# Fitting a nanobody to the greasy and charged surface of VP5

This site on VP5 poses a mixed chemical problem. Hydrophobic side chains, which gain from being buried, lie close to charged groups and backbone atoms that need polar partners once water is pushed aside. A binder, here a 126-residue nanobody, has to accommodate both.

The VP5 target sequence: MKLYSVYDKKSMIYGQIMTCQDEIQAKRLFERAVNDDETMLFHYPEDFVLVEICDFDEHTGNITTMPMPKQILEAQACFPIEK

The starting nanobody: DVQLVESGGGLVQAGGSLRLSCAASGFTVNDYFMYWGRQAPGKGREWVSGILPRDDDPAYASSVKGRFTISRDNAKNTLYLQMNNLKPEDTALYYCVKAELDDNYGIFFKFKRRYWGQGTQVTVSS

Predicted starting complex, target first:
């Protein structure tokens, strides 16, 4: 399974790790959060990006990383109507 | 003891201007994410404009961009909303919000706690 986080480009900080069944689920949860006015993602969408951190093999316990987190989706791309 | 007191609302003709104030006590406005929201009768709450702590980085809803300006005066510990070229659809109860994030930001940087003012009524006549 893959581990995801939200990266704040302005403060250079990663949010807490999120595990998802797949990237489609991670995107849906992220898009929902971006459209929630109780989040910083809603207010400053240019500063936040959904990233894939690593792969976790639940059968062996192994973690496989990449040289850097993989950018998946910008928060600003989640506003088709307003912002 | 966090307290937010909005003022400056009133009745104004379309095309007019108002400046709203949010006097804060119990915390330093410059240290927190602050924003203005509004609620028109029979409608849900709408975010209007926000400003980041310590930075002069304002953000605006598309419906008000170019007409409204958010600012703060650190000496008075007060948040402002300058509203120009007002329209009847701007009629609402306007309130300021202090927003706090968790120390670890959570998964989605969701506000841990929000403090609300009582609001100030803005009515724009045609």
């Amino acid at each position: 399974m893959k581990l995801y986080s939200v990266y704040d480009k302005k403060s250079m900080i990663y949010g807490q790790i999120m595990t998802c069944q797949d990237e489609i689920q991670a995107k849906r949860l992220f898009e929902r959060a971006v459209n929630d006015d109780e989040t910083m993602l809603f207010h400053y969408p240019e500063d936040f990006v959904l990233v894939e951190i690593c792969d976790f093999d639940e059968h062996t316990g192994n973690i496989t990383t990449m040289p850097m987190p993989k950018q998946i989706l910008e928060a600003q791309a989640c506003f088709p109507i307003e912002k | 003891d966090v307290q937010l007191v909005e003022s400056g609302g009133g009745l104004v003709q379309a095309g007019g201007s108002l400046r709203l104030s949010c006097a804060a006590s119990g915390f330093t406005v410059n240290d927190y994410f602050m924003y203005w929201g509004r609620q028109a009768p029979g409608k849900g709450r709408e975010w209007v404009s926000g400003i980041l702590p310590r930075d002069d980085d304002p953000a605006y809803a598309s419906s008000v961009k170019g007409r409204f300006t958010i600012s703060r005066d650190n000496a008075k510990n007060t948040l402002y909303l300058q509203m120009n070229n007002l329209k009847p659809e701007d009629t609402a109860l306007y309130y300021c919000v202090k927003a706090e994030l968790d120390d670890n930001y959570g998964i989605f940087f969701k506000f841990k706690r929000r403090y609300w003012g009582q609001g100030t009524q803005v009515t724009v006549s045609s």

All structures and binding effects described here are computed predictions, not measurements. Each mutant is compared with the parent, meaning the best design up to that point. Residues are numbered sequentially along each chain, without an antibody numbering scheme, and belong to the nanobody unless marked as VP5's.

## CDR3 beside VP5's Q16 and M18

Q: What is the verdict on I107→V + R114→T: a help, a hindrance or neither?

A: A predicted help, and this mutant becomes the parent. In the CDR3 loop, the smaller valine rests against VP5's Q16 and M18, as isoleucine does. Threonine gives up R114's salt bridge to VP5's E38 and finds no lasting partner, while K110 stops packing against that glutamate. These contacts do not explain the gain, and neither mutation can be credited alone.

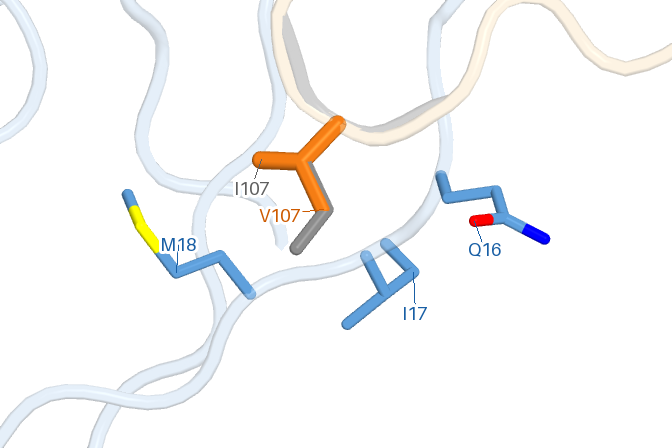
I107→V beside VP5's Q16, I17 and M18, with the old side chain gray, the new one orange and target residues blue. Only one of the repeated predictions is pictured each time, with dashes for its possible hydrogen bonds; the text follows the consensus of the predictions, so the two can differ.

Q: Does V107→P tend to improve binding or spoil it?

A: It tends to spoil it in the model. Proline still meets VP5's Q16 and M18, but N104, Y105 and D57 lose their packing against VP5's Q16, I13 and Y44, respectively. Proline's ring restricts the backbone, which may shift how the rest of the binder sits.

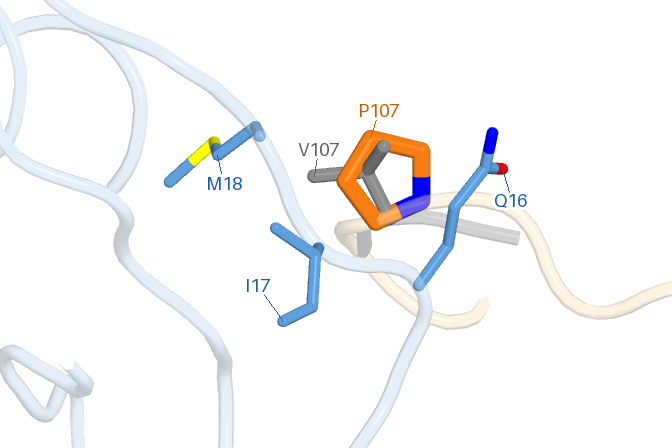
V107→P next to VP5's Q16, I17 and M18.

## CDR2 and the middle of CDR3

Q: Suppose L52→E is introduced. What happens to binding?

A: It is predicted to weaken. This CDR2 leucine lies against VP5's K10 and Y44. Glutamate keeps the Y44 contacts, reaches VP5's M40 and forms a salt bridge with K10, but it also brings negative charge near VP5's D47. That repulsion, plus the cost of partly burying a carboxylate, may outweigh the new bridge.

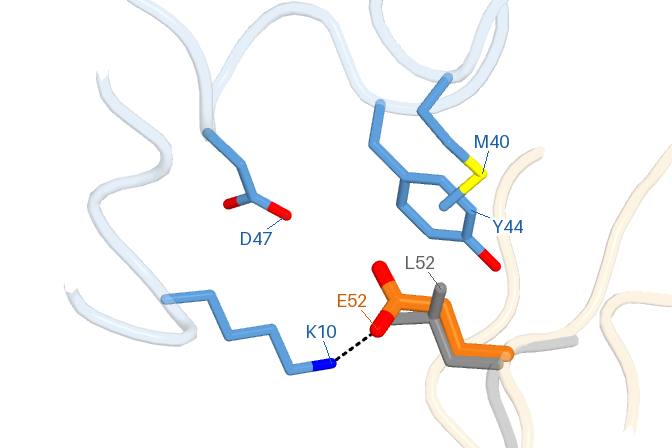
L52→E among VP5's K10, M40, Y44 and D47.

Q: Is the P58→R + F109→L mutant expected to keep, gain or lose binding?

A: It is expected to lose a great deal. F109 nestles among VP5's V6, D8, G15, M40, L41 and F48. Leucine keeps the backbone hydrogen bond to M40 but no longer reaches V6, D8 or G15. In CDR2, P58 only grazes VP5's Y44, and arginine makes no stable contact there.

Elsewhere, R45 gains a salt bridge to VP5's D37, while W47, D57 and N104 each lose some packing. An underfilled pocket at 109 is a plausible cause, though the paired mutation leaves that unproven.

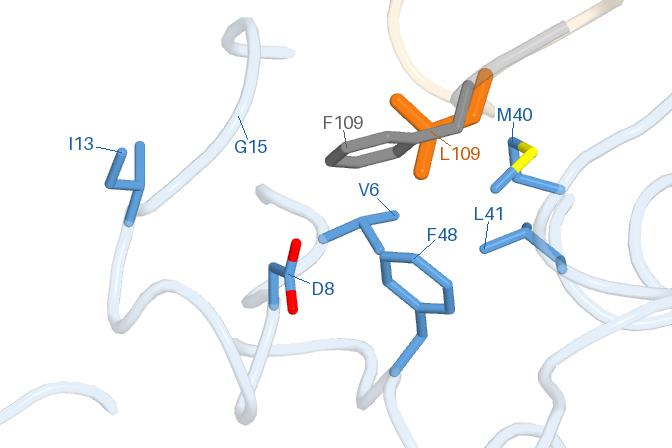
F109→L surrounded by VP5's V6, D8, G15, M40, L41 and F48.

Q: Is F108→K + K110→I a help, a hindrance or neither?

A: A severe hindrance, by prediction. In the parent, F108 sits in a hydrophobic patch formed by VP5's V6, M18, L29, F30 and A33, while K110 pairs with VP5's D36 and E38. The mutant cannot be placed reliably on VP5, so its contacts are unknown. Offering a charge to a greasy patch and a hydrocarbon to acids could each do harm.

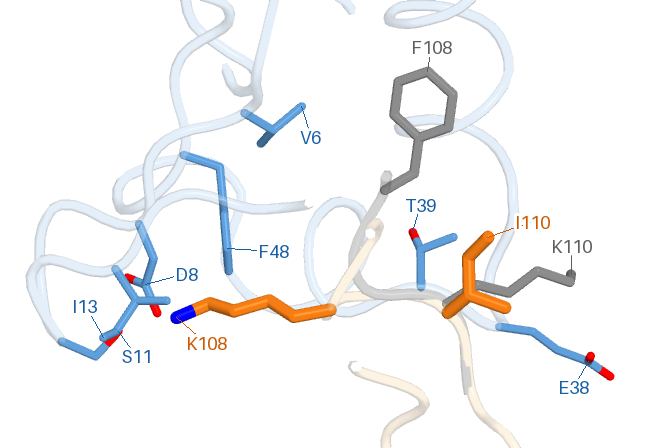
F108→K + K110→I overlaid on the parent's pose, with VP5 residues including V6, D8, E38, T39 and F48.

Q: Would D55→P improve binding or spoil it?

A: It improves modelled binding and is carried forward. In the parent, D55 only brushes VP5's K10, and proline has no persistent contact. Nearby, L52 trades its packing against VP5's K10 for M40. Proline may favor a CDR2 shape that gives the leucine this more hydrophobic partner.

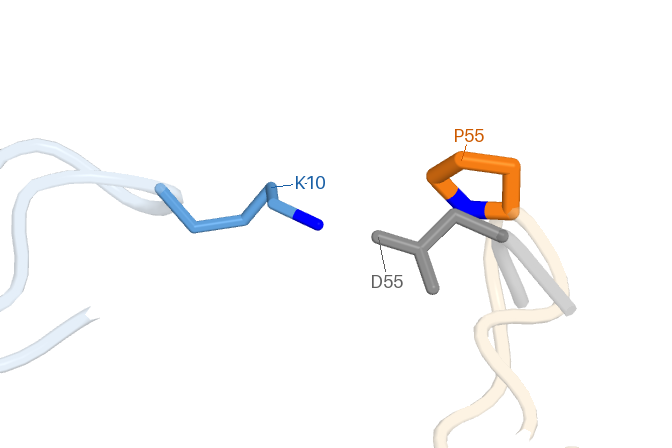
D55→P near VP5's K10.

## Around VP5's H43 and Y44

Q: If Y35→L is introduced, what becomes of binding?

A: It is predicted to improve, making this mutant the new parent. The CDR1 tyrosine leans on VP5's H43, which leucine hardly reaches. Meanwhile, the framework residue W47 gives up its hydrogen bond to VP5's H43 and its contact with F42. It now packs against VP5's D37 and hydrogen-bonds to both its side chain and its backbone.

K110 also loses its salt bridge to VP5's E38. The benefit may be indirect, with the smaller residue at 35 letting W47 settle differently.

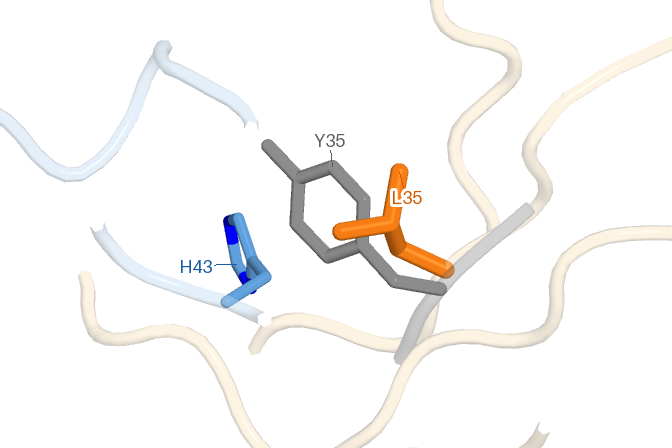
Y35→L beside VP5's H43.

Q: Should we expect L52→Y to keep, gain or lose binding?

A: Predicted binding stays about the same, so the parent retains leucine. Both residues contact VP5's M40 and Y44 and make the backbone hydrogen bond to Y44. P55 and D57 gain packing against VP5's K10, while F111 loses it against M40. There seems to be room for a ring here, but no net reward.

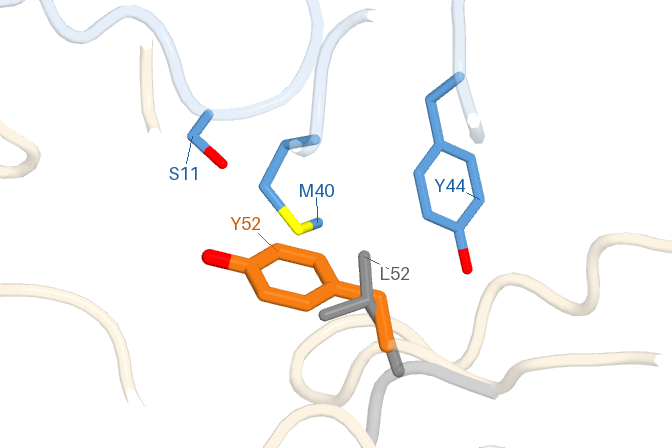
L52→Y with VP5's S11, M40 and Y44.

## VP5's hydrophobic patch and the M40 surface

Q: What is the verdict on F108→L?

A: A computed hindrance. Leucine still touches VP5's M18, F30 and A33, but loses the ring's contacts with V6 and L29. Being hydrophobic is apparently not enough, and the patch seems to favor a side chain broad enough to span it.

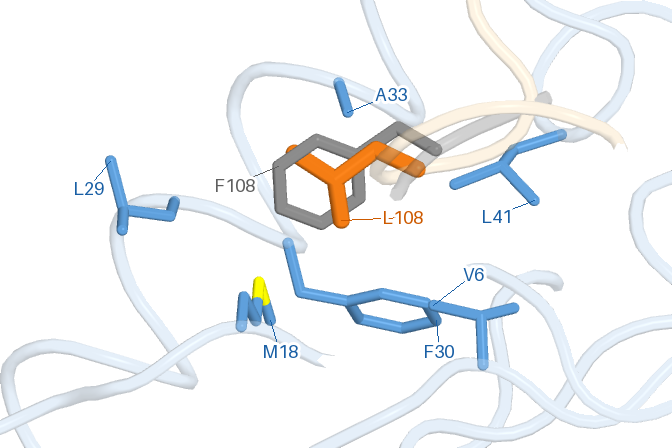
F108→L among VP5's V6, M18, L29, F30, A33 and L41.

Q: Does F111→L tend to strengthen binding or spoil it?

A: It spoils predicted binding badly. Leucine preserves the backbone hydrogen bond to VP5's E38 and the packing against E38 and M40, but loses contact with VP5's T39. K110 picks up packing against E38. So modest a change does not fully explain so large a penalty, though a flat ring may cover this stretch better than a branched chain.

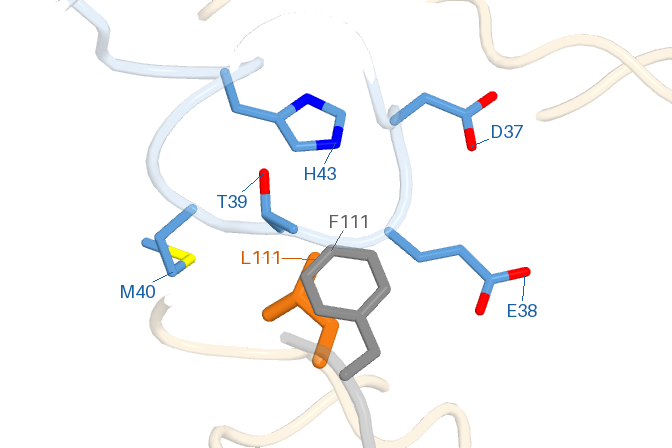
F111→L beside VP5's D37, E38, T39, M40 and H43.

Q: Suppose N30→S + L52→Y goes into the binder. What follows?

A: Little change in predicted binding, and neither mutation is kept. Position 30 in CDR1 has no regular contact with VP5 as either asparagine or serine. Tyrosine at 52 again reproduces leucine's contacts with VP5's M40 and Y44, and F111 again slips off M40. Since L52→Y alone is also neutral, the serine appears to add little.

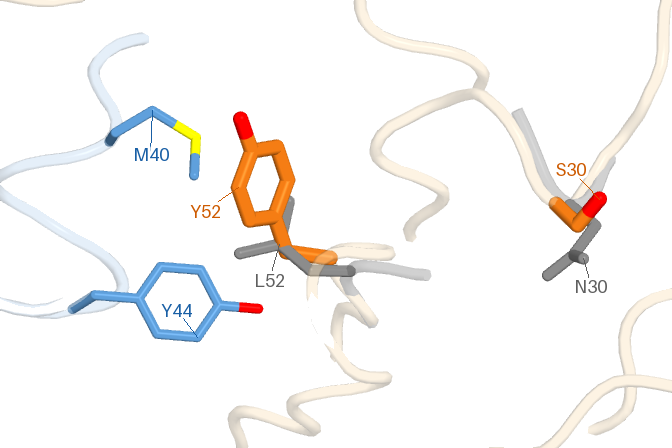
N30→S + L52→Y, shown with VP5's M40 and Y44.

## Facing VP5's Q16, H43 and K10

Q: Is G106→L likely to keep, gain or lose binding?

A: It is expected to lose heavily. The backbone of G106 hydrogen-bonds to the backbone of VP5's Q16. Leucine loses this bond and merely skims VP5's G15 and Q16. Having no side chain, glycine probably allows a close approach or a backbone bend that larger residues cannot match.

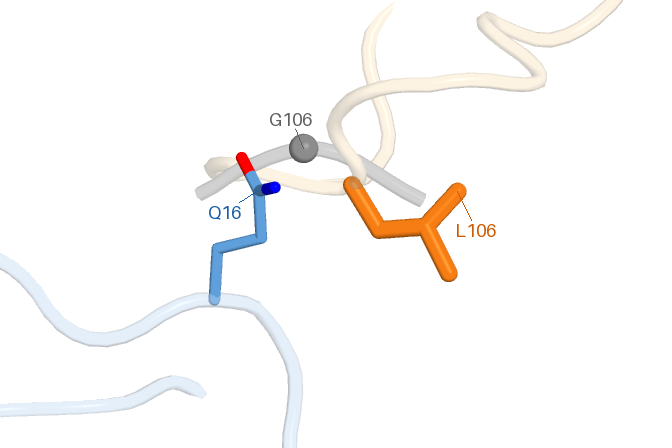
G106→L next to VP5's Q16.

Q: Does L35→H help, hinder or do neither?

A: It hinders greatly in the model. Histidine lacks even leucine's faint contact with VP5's H43. W47 abandons VP5's D37 and recovers its F42 contact and its hydrogen bond to H43, which F111 now touches too. This reverses the W47 shift seen with Y35→L, suggesting that the D37 arrangement is the more favorable one.

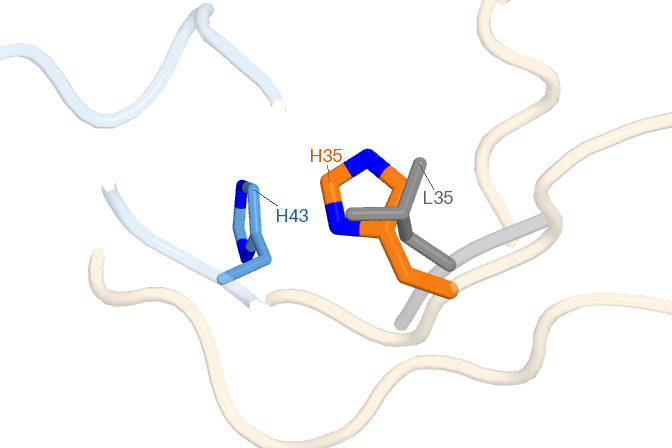
L35→H near VP5's H43.

Q: Does D57→S + G106→P tend to improve binding or spoil it?

A: The prediction is that it spoils it. Serine replaces D57's salt bridge to VP5's K10 with a hydrogen bond. It keeps the backbone hydrogen bond to VP5's Y44 but loses the packing there, and it removes a negative charge near VP5's D47.

Proline, which has no backbone NH, loses G106's bond to VP5's Q16, although Y105 forms a backbone bond there instead. F108 gains contact with VP5's L41, and K110 a salt bridge to E38. Either mutation, or both, could account for the decline.

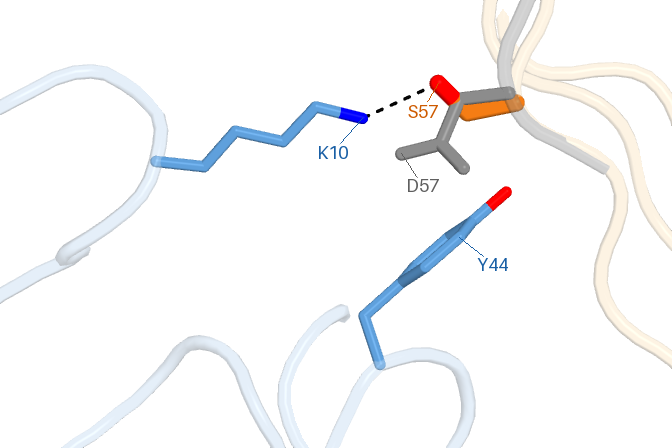
D57→S with VP5's K10 and Y44.

Q: If L35→F is introduced, what happens to binding?

A: It is predicted to weaken sharply. Leucine's light touch on VP5's H43 disappears, and W47 again leaves VP5's D37 for F42 and the H43 hydrogen bond. K110 regains its bridge to VP5's E38. Tyrosine, histidine and phenylalanine all accompany this W47 arrangement and all trail leucine, so a ring at 35 may keep W47 from reaching D37.

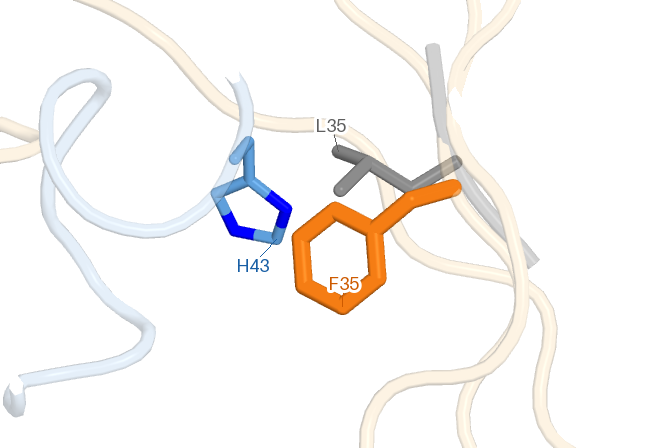
L35→F beside VP5's H43.

Q: Is the G106→E mutant expected to keep, gain or lose binding?

A: It is expected to lose binding. Glutamate makes only glancing contact with VP5's G15 and Q16 and forfeits glycine's backbone bond. Y105 bonds to the Q16 backbone instead, as it does with proline at 106. That substitute may be why both mutants suffer less than G106→L.

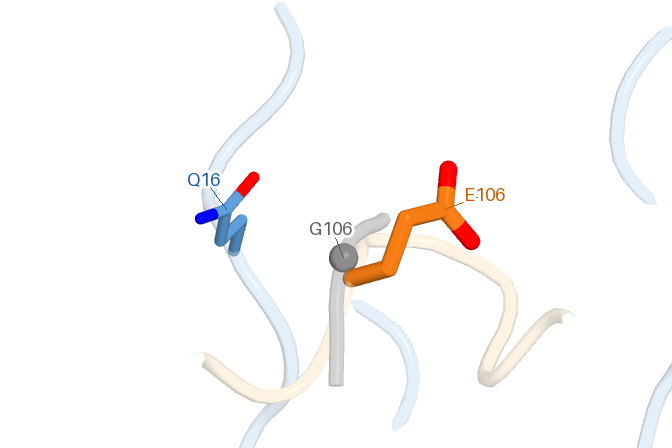
G106→E next to VP5's Q16.

## The whole interface

The best design overall carries Y35→L + D55→P + I107→V + R114→T. Its predicted binding is far better than the starting nanobody's, and its interface is modelled with confidence.

Its sequence: DVQLVESGGGLVQAGGSLRLSCAASGFTVNDYFMLWGRQAPGKGREWVSGILPRPDDPAYASSVKGRFTISRDNAKNTLYLQMNNLKPEDTALYYCVKAELDDNYGVFFKFKRTYWGQGTQVTVSS

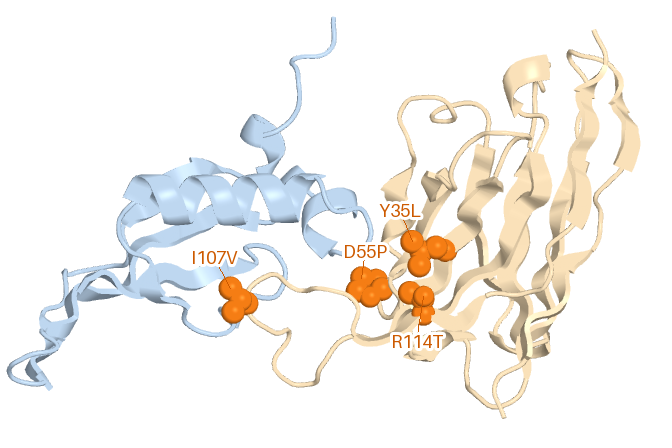
The final complex, with VP5 pale blue, the nanobody pale orange and side chains that differ from the start as orange spheres.

The predictions favor an interface carried by CDR3. They prefer broad aromatic side chains at 108, over VP5's hydrophobic patch, and at 111, along VP5's E38 to M40. The same probably holds at 109, although that position changes only in a double mutant. Glycine suits 106, where backbone meets backbone at VP5's Q16. K110 and D57 offer complementary charges to VP5's D36 and K10, respectively, though neither is tested alone.

Around this core, the predictions favor leucine at 35, with W47 against VP5's D37, along with proline at 55 and an uncharged leucine or tyrosine at 52. They argue against rings at 35, glutamate at 52, proline at 107, a side chain at 106 and trading the CDR3 phenylalanines for smaller or charged residues.